# Reading a nanobody's interface with a fungal thioredoxin domain

A histidine lying between two closely spaced cysteines marks the site in question, with a tryptophan and several basic side chains nearby. The target is a thioredoxin domain-containing protein from Agaricomycetidae, and the binder is a 126-residue nanobody.

Target sequence: MPIRTLEKPNLSELVGVPEKYIIFYSSVVDGELWCPHCRNVENRVRDTFSGADAPALLVVYVGDRPSWKTPEAAYRKAPWSVTGVPTLIKLDSEGKEVARVTAEKILEEVDELIR

Starting binder: QVQLVESGGGLVQPGGSLRLSCAASGSSISDLDMGWYRQAPGKQRELVAHIDYDGTTYYADSVKGRFTISRDNAKNTVYLQMNSLKPEDTAVYYCNETDYVKDGGNIILTRPYYSWGQGTQVTVSS

Folding the sequences together gives this model.
Amino acid sequence: MPIRTLEKPNLSELVGVPEKYIIFYSSVVDGELWCPHCRNVENRVRDTFSGADAPALLVVYVGDRPSWKTPEAAYRKAPWSVTGVPTLIKLDSEGKEVARVTAEKILEEVDELIR
Amino acid sequence: QVQLVESGGGLVQPGGSLRLSCAASGSSISDLDMGWYRQAPGKQRELVAHIDYDGTTYYADSVKGRFTISRDNAKNTVYLQMNSLKPEDTAVYYCNETDYVKDGGNIILTRPYYSWGQGTQVTVSS
């Protein structure tokens, strides 16, 4: 399945999205995700969601380090209330969050999460 | 996964010094913001010192001028040099990742994925 990306923080772009899996990553700075926790899971997530039978994934970049490291960061606020990156969120058919997995736990739990 | 091990605590007299170490294994912490926290009996755990990935530091008012946080990225280790120790510094000290510092010195830990270690006890006896 194609993996769609949203590069600029914008809460309105997440309303009613068709994807039932959303991952919040740090943004790319100098050619890589600036957060090492994101880098540690990036390849595994890409491999998991790139399969022909994989569910759709939306990748959301939260901003550069100064933009993210403030209480005013858009995705730290409701409804997403993201407290750290990476965060992988599963939505139900109505778009309501039913699970989230953070940081390197994603490596251990993503297969079960998407089953 | 990162494992954090605190060491260097002990019993000291008021006015004494201790140097705490936080050794990380399993992954590099050089790109992380790191902090020292302490928890006295019956109190909530509080952040006392913070160092960001580029070396900028922040301190709680209660330790400013007495404590110095530092890092040695080659050793994957964060330190807390504690000078002029007071009985009120008595606590278990822990290290962990931190998030940000805002005006007023409030630092919010927003990453629950590091388990707290056993910490290292600092006792300052009168």

Every structure and outcome here is a computed prediction, untested by experiment. Numbering runs sequentially along each chain and follows no antibody scheme. Each step applies script-chosen changes to the parent sequence, meaning the best design so far.

## CDR1 and CDR2 at the target's Arg65

The first step is D33E/Y53I. The binder's Asp33, in CDR1, forms salt bridges with the target's Arg65 and Lys69, while Tyr53 of CDR2 rests against that arginine. Predicted binding drops, and the parent sequence stays.

Glu33 and Ile53 keep those contacts, but the binder's Asp31 loses its backbone hydrogen bond to target Arg65, and its Leu32 leaves target Pro36. The new side chains may fit only by shifting CDR1.

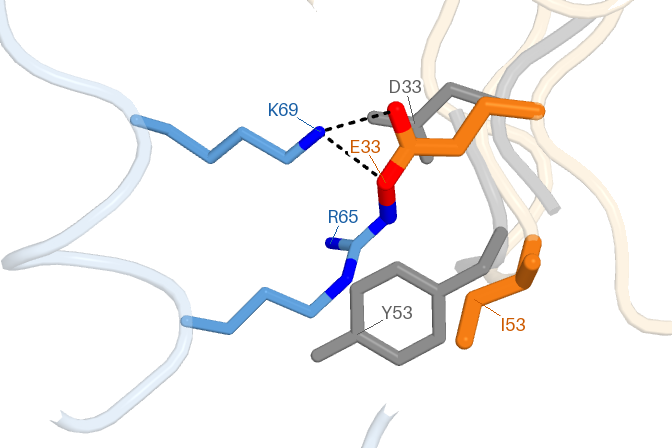
D33E/Y53I beside target Arg65 and Lys69, with old side chains gray, new ones orange and target residues blue. These views use one predicted model apiece and draw its polar contacts as dashes; only those that persist from model to model count as bonds in the text.

## CDR3 at the target's Thr83

T110Y/R111E alters CDR3, where Thr110 lies against the target's Thr83 and hydrogen-bonds to its backbone. The binder's Arg111 only grazes target His37 and Thr83. The modelled consequence is preserved binding, and the changes are not kept.

Tyr110 gives up the hydrogen bond but packs against target Arg76 and Thr83, while Glu111 has no lasting partner. The binder's Asp99 also gains contact with target Thr83 and Gly84, so added packing may offset the lost bond.

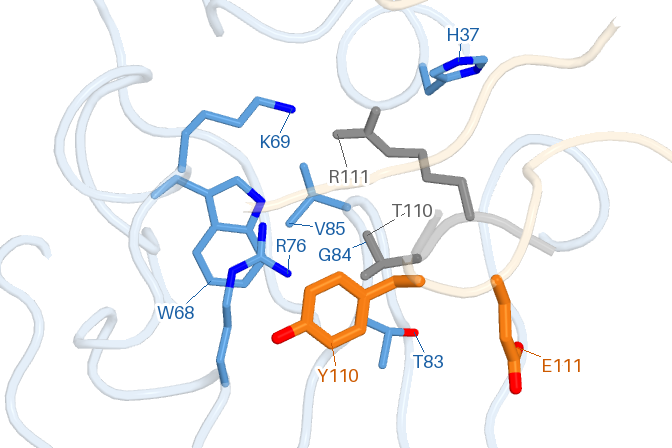
T110Y/R111E with target His37, Trp68, Lys69, Arg76, Thr83, Gly84 and Val85.

## Acids and tyrosines facing the basic patch and His37

In S27H/D33V/D99S, the binder's Ser27 starts with no steady contact, Asp33 pairs with target Arg65 and Lys69, and Asp99 of CDR3 pairs with target Arg76. Predicted binding under these changes is severely impaired.

The variant cannot be placed reliably on the target, so its contacts are unknown. Removing acids from opposite a basic surface is a plausible cause.

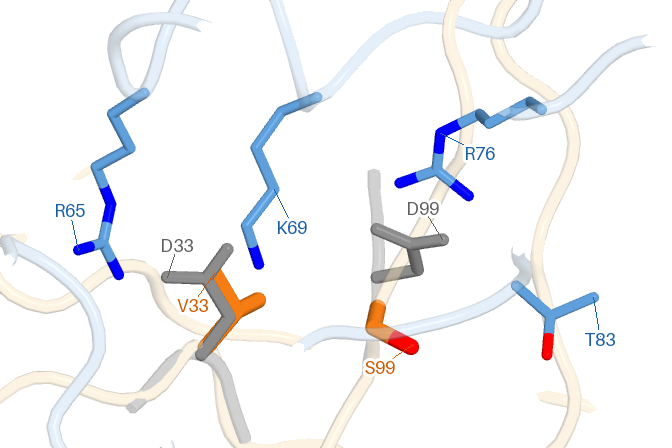
D99S and D33V laid onto the earlier design's pose, with target Arg65, Lys69, Arg76 and Thr83.

E97L/Y100D/Y114K falls within CDR3. Glu97 hydrogen-bonds to the target's His37, and both it and the binder's Tyr114 lean on that histidine, while Tyr100 lies along target Lys69. One would expect this variant to bind far more weakly than the parent sequence.

No dependable arrangement of the complex emerges. Lost aromatic packing and a lost hydrogen bond could both contribute, and this step cannot separate them.

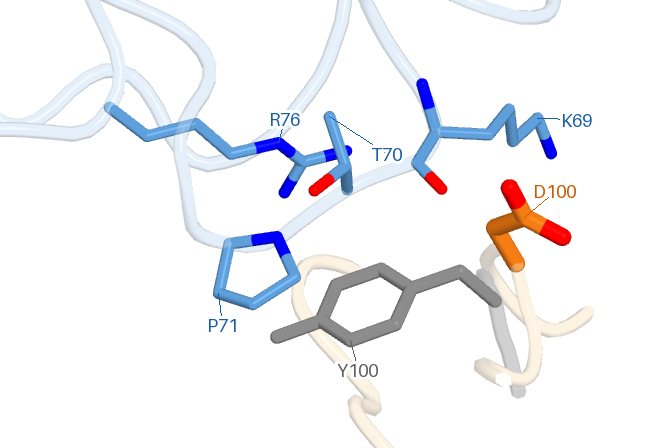
Y100D superimposed on the earlier design's pose, with target Lys69, Thr70, Pro71 and Arg76.

Next comes D31I/Y100F. The binder's Asp31 touches target Pro36, forms a salt bridge with Arg39 and uses its backbone to bond to Arg65. The binder's Tyr100 rests on target Lys69. Against the target, this form is predicted to perform far worse than the parent sequence.

Its position on the target is uncertain. Phenylalanine keeps the ring, which casts suspicion on the lost charge at 31, but the tyrosine hydroxyl may matter too.

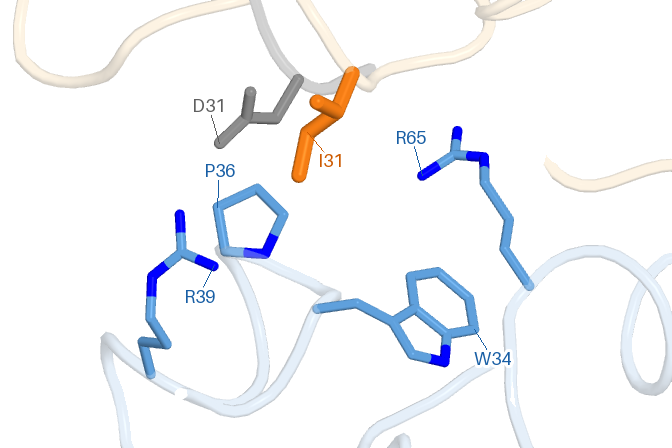
D31I with target Trp34, Pro36, Arg39 and Arg65.

## CDR2 near the target's Trp34

Y53R/T56D/R111T replaces the binder's Tyr53, which lies on target Arg65, its Thr56, which has no steady partner, and its Arg111, which brushes target His37 and Thr83. Binding rises in the prediction, and this variant becomes the parent sequence.

Arg53 still packs against target Arg65 and now hydrogen-bonds to the backbone of Trp34. Asp56 makes no steady contact, and Thr111 just reaches target Thr83. Elsewhere in the binder, Tyr100 gains a hydrogen bond to target Arg65, while Asp31 and Thr110 lose their bonds to Arg65 and Thr83 respectively. The new bonds may outweigh both those losses and the closeness of like charges, although no change is tested alone.

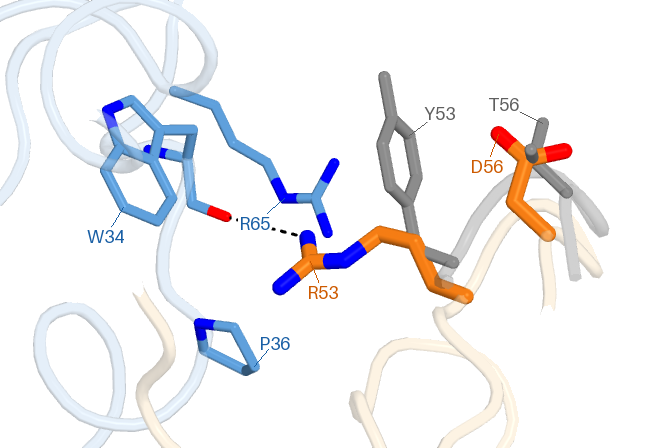
Y53R and T56D with target Trp34, Pro36 and Arg65.

## The loops between the target's His37 and Arg76

L32S/E97N/D99S changes the binder's Leu32, against target Pro36, and its Glu97, bonded to target His37. The binder's Asp99 by now pairs with target Lys69 and Arg76, hydrogen-bonds to Trp68 and touches Gly84. The computed consequence is greatly weakened binding.

There is no trustworthy pose to inspect. Asparagine and serine are polar but uncharged, so polarity alone may be too little here.

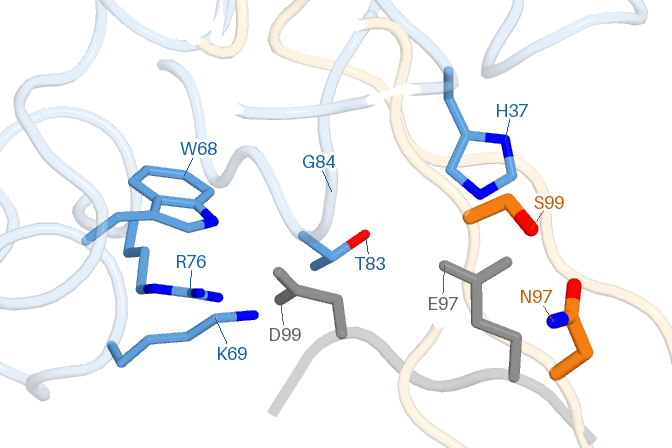
D99S and E97N laid onto the earlier design's pose, with target His37, Trp68, Lys69, Arg76, Thr83 and Gly84.

R53Y/Y114D returns the binder's Arg53, which contacts target Trp34 and Arg65, to tyrosine, and puts an acid where Tyr114 rests on target His37. Predicted binding is impaired, so Arg53 and Tyr114 remain.

Tyr53 packs against target Arg65 without bonding to Trp34, and Asp114 finds a salt bridge with target Lys105. The binder's Asp33 and Tyr100 lose their polar links to Arg65, although Asp31 regains its own. The binder's Tyr113 trades a hydrogen bond to the backbone of target Val85 for one to Glu104, and its Val101 reaches target Lys69. The new contacts apparently do not repay the disruption of the old network.

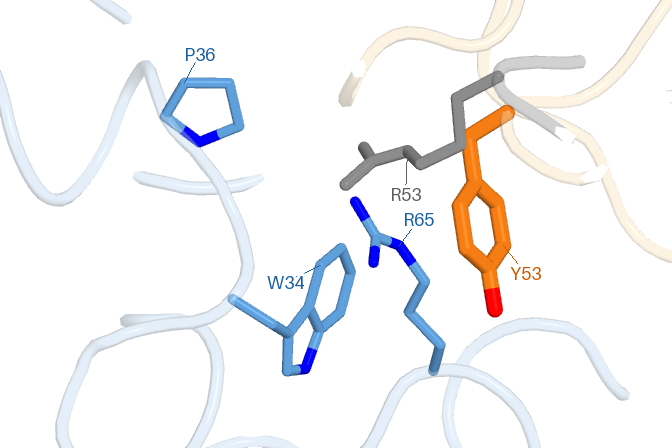
R53Y with target Trp34, Pro36 and Arg65.

In D33L/Y100N/V101N, the binder's Asp33 and Tyr100 both start in contact with target Arg65 and Lys69, while its Val101 nestles against target Thr70, Pro71 and Arg76. One would expect much weaker binding from this variant than from the parent sequence.

The prediction settles on no convincing placement. Charge pairing and nonpolar packing are removed together, and either loss could be responsible.

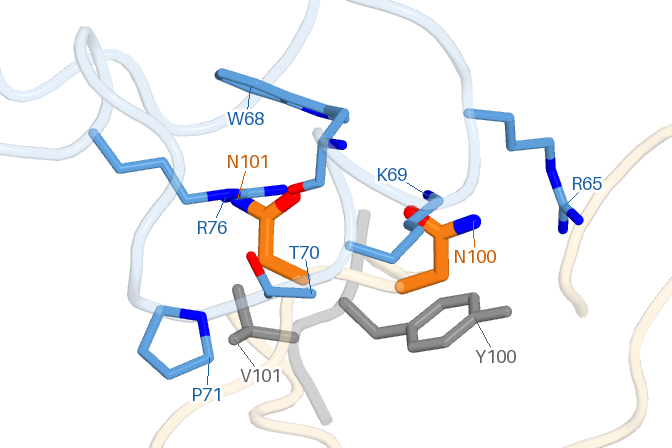
V101N and Y100N on the earlier design's pose, with target Arg65, Trp68, Lys69, Thr70, Pro71 and Arg76.

E97D/V101L/K102P shortens the acid facing target His37 and enlarges the valine beside target Thr70, Pro71 and Arg76. It also replaces the binder's Lys102, whose backbone hydrogen-bonds to that of target Lys69. In the model, this form performs far worse than the parent sequence.

Asp97 keeps the hydrogen bond to His37 but loses the packing. Leu101 retains the valine's contacts and adds target Lys69, which Pro102 also touches, though without the backbone bond. Proline has no amide hydrogen and restricts loop shape, making it a reasonable suspect alongside the shorter acid.

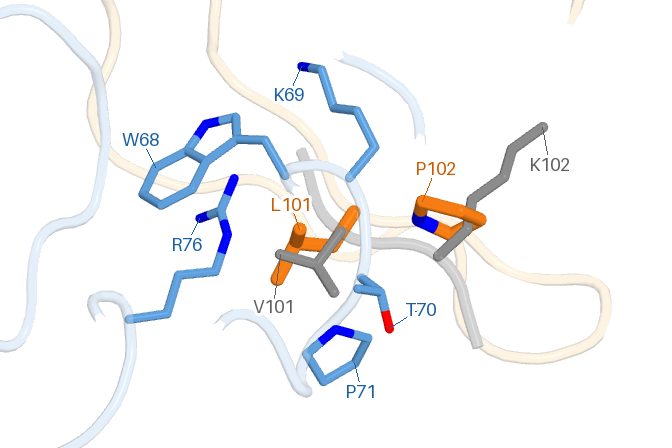
V101L and K102P with target Trp68, Lys69, Thr70, Pro71 and Arg76.

## The rim of the interface

Y58N/G104D changes Tyr58 in CDR2 and Gly104 in CDR3, neither of which touches the target consistently. Modelled binding rises, and both changes enter the parent sequence.

The new residues make no steady contact either, though the backbone of the binder's Tyr100 gains a hydrogen bond to target Arg76. Loop shape or extra negative charge near a basic site might help, but the contacts do not settle it.

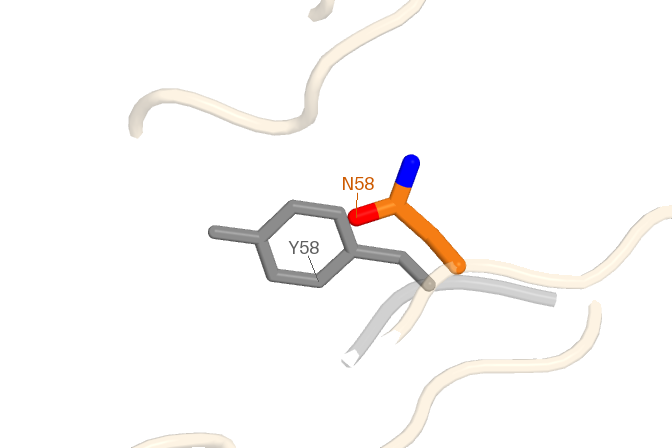
Y58N, with no target residue near enough to draw.

L32A/I108V trims the binder's Leu32, now only skimming target Pro36 and His37, and its Ile108, which rests on target Pro71. The predicted consequence is roughly unchanged binding, and the parent sequence stays.

Neither smaller side chain holds a contact with the target, which suggests that these peripheral contacts contribute little.

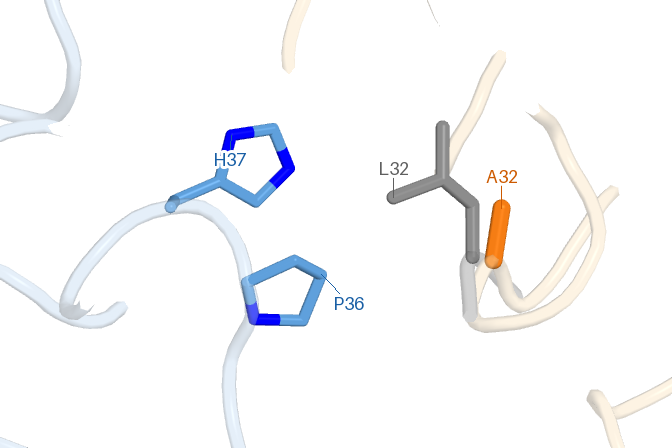
L32A with target Pro36 and His37.

T98A/T110Y replaces CDR3 threonines that have no steady target contact in the current parent sequence. Computed binding is improved, and both changes are carried forward.

Ala98 and Tyr110 also lack steady partners, so contacts do not explain the gain. T110Y earlier made little difference alongside R111E, but its companion and background both differ here, and neither change can take sole credit.

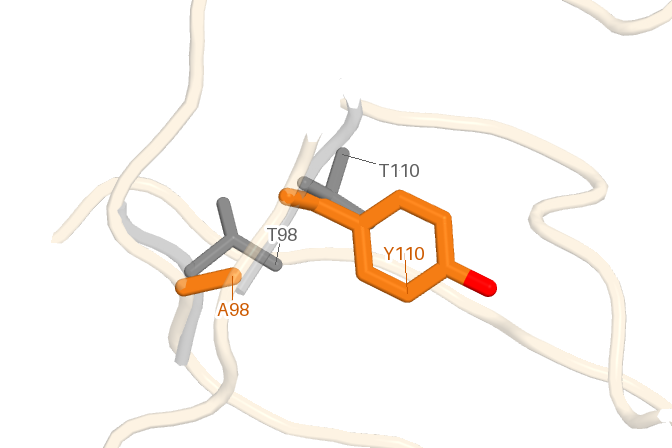
T98A/T110Y, with no target residue close enough to show.

## CDR1 and CDR3 across the centre of the site

D33S/V101F changes the binder's Asp33, paired with target Arg65 and Lys69, and its Val101, seated against target Thr70, Pro71 and Arg76. This variant is expected to bind far more weakly than the parent sequence.

No reliable complex is found. Serine cannot form the salt bridges, and phenylalanine may be too bulky for the valine's place.

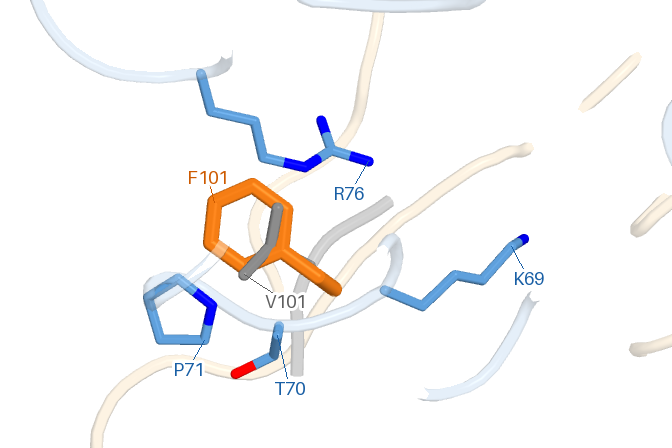
V101F with target Lys69, Thr70, Pro71 and Arg76.

In D103L/Y113F, the binder's Asp103 starts against target Pro71. Its Tyr113 packs against target His37 and Ala103 and hydrogen-bonds to the backbone of Val85. This form is predicted to fare much worse than the parent sequence.

Phe113 keeps the packing but loses the hydrogen bond, and Leu103 no longer holds on to target Pro71. The hydroxyl may be an important anchor, although the loss of contact and charge at 103 could matter as well.

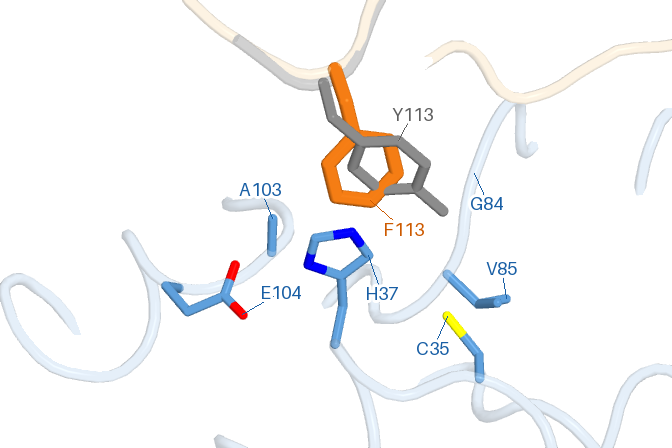
Y113F with target Cys35, His37, Gly84, Val85, Ala103 and Glu104.

D31Q/D99P replaces the binder's Asp31, which meets target Pro36 and Arg39, and its Asp99, which engages target Trp68, Lys69, Arg76, Thr83 and Gly84. Predicted binding drops sharply.

Gln31 stays on Pro36 but offers Arg39 a hydrogen bond in place of a salt bridge, and Pro99 has no steady contact. The binder's Leu32 and Val101 gain packing on target His37 and Lys69 respectively, and its Tyr110 takes over from Thr111 at target Thr83. These adjustments seem unable to replace the lost charge pairs, and proline may also distort CDR3.

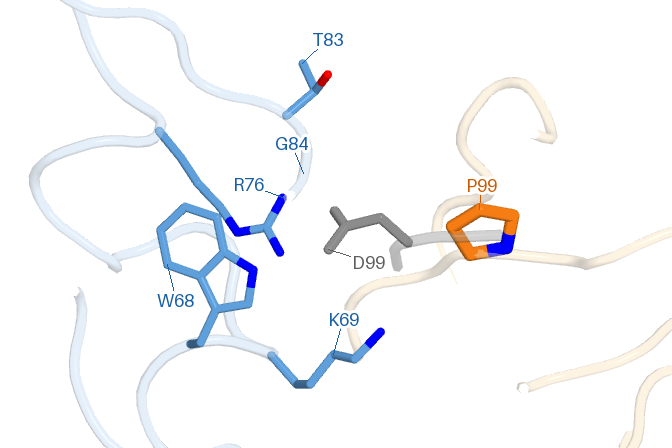
D99P with target Trp68, Lys69, Arg76, Thr83 and Gly84.

## The interface as a whole

The best design carries Y53R/T56D/Y58N/T98A/G104D/T110Y/R111T and is predicted to bind far better than the starting nanobody.

Final binder: QVQLVESGGGLVQPGGSLRLSCAASGSSISDLDMGWYRQAPGKQRELVAHIDRDGDTNYADSVKGRFTISRDNAKNTVYLQMNSLKPEDTAVYYCNEADYVKDDGNIILYTPYYSWGQGTQVTVSS

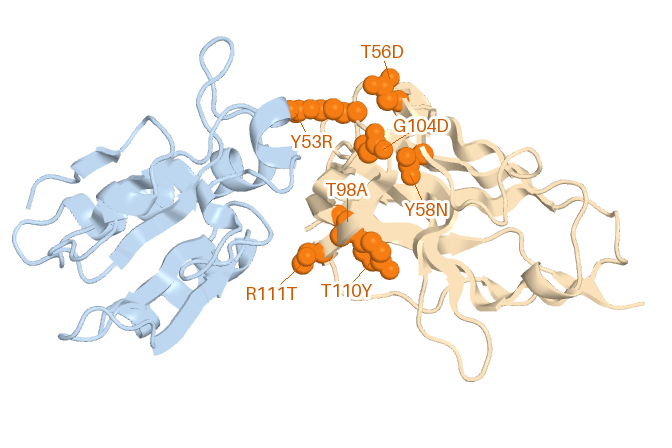
The whole final complex, with the target pale blue, the binder pale orange and side chains that differ from the start as orange spheres.

The predictions favor a binder that meets the target's basic patch with acids. Asp31 faces target Arg39, Asp33 faces Arg65 and Lys69, Asp54 (never varied) faces Arg65, and Asp99 faces Lys69 and Arg76 while bonding to Trp68. Around the target's His37, they favor glutamate at binder position 97 and tyrosines at 113 and 114, with Tyr113 also bonding to the backbone of target Val85.

Along the target's stretch from Arg65 to Arg76, the favored binder has tyrosine at 100, a compact valine at 101, a backbone free to hydrogen-bond at 102 and aspartate at 103. Arginine at binder position 53 reaches the backbone of target Trp34 and is tolerated beside Arg65.

Because the changes come in groups, each preference is an inference. On that footing, the predictions argue against neutralizing or resizing the contacting acids, replacing the tyrosines at 100, 113 and 114, enlarging Val101, or putting proline at 99 or 102. They favor keeping that core intact and varying CDR2 and the CDR3 positions that make little direct contact.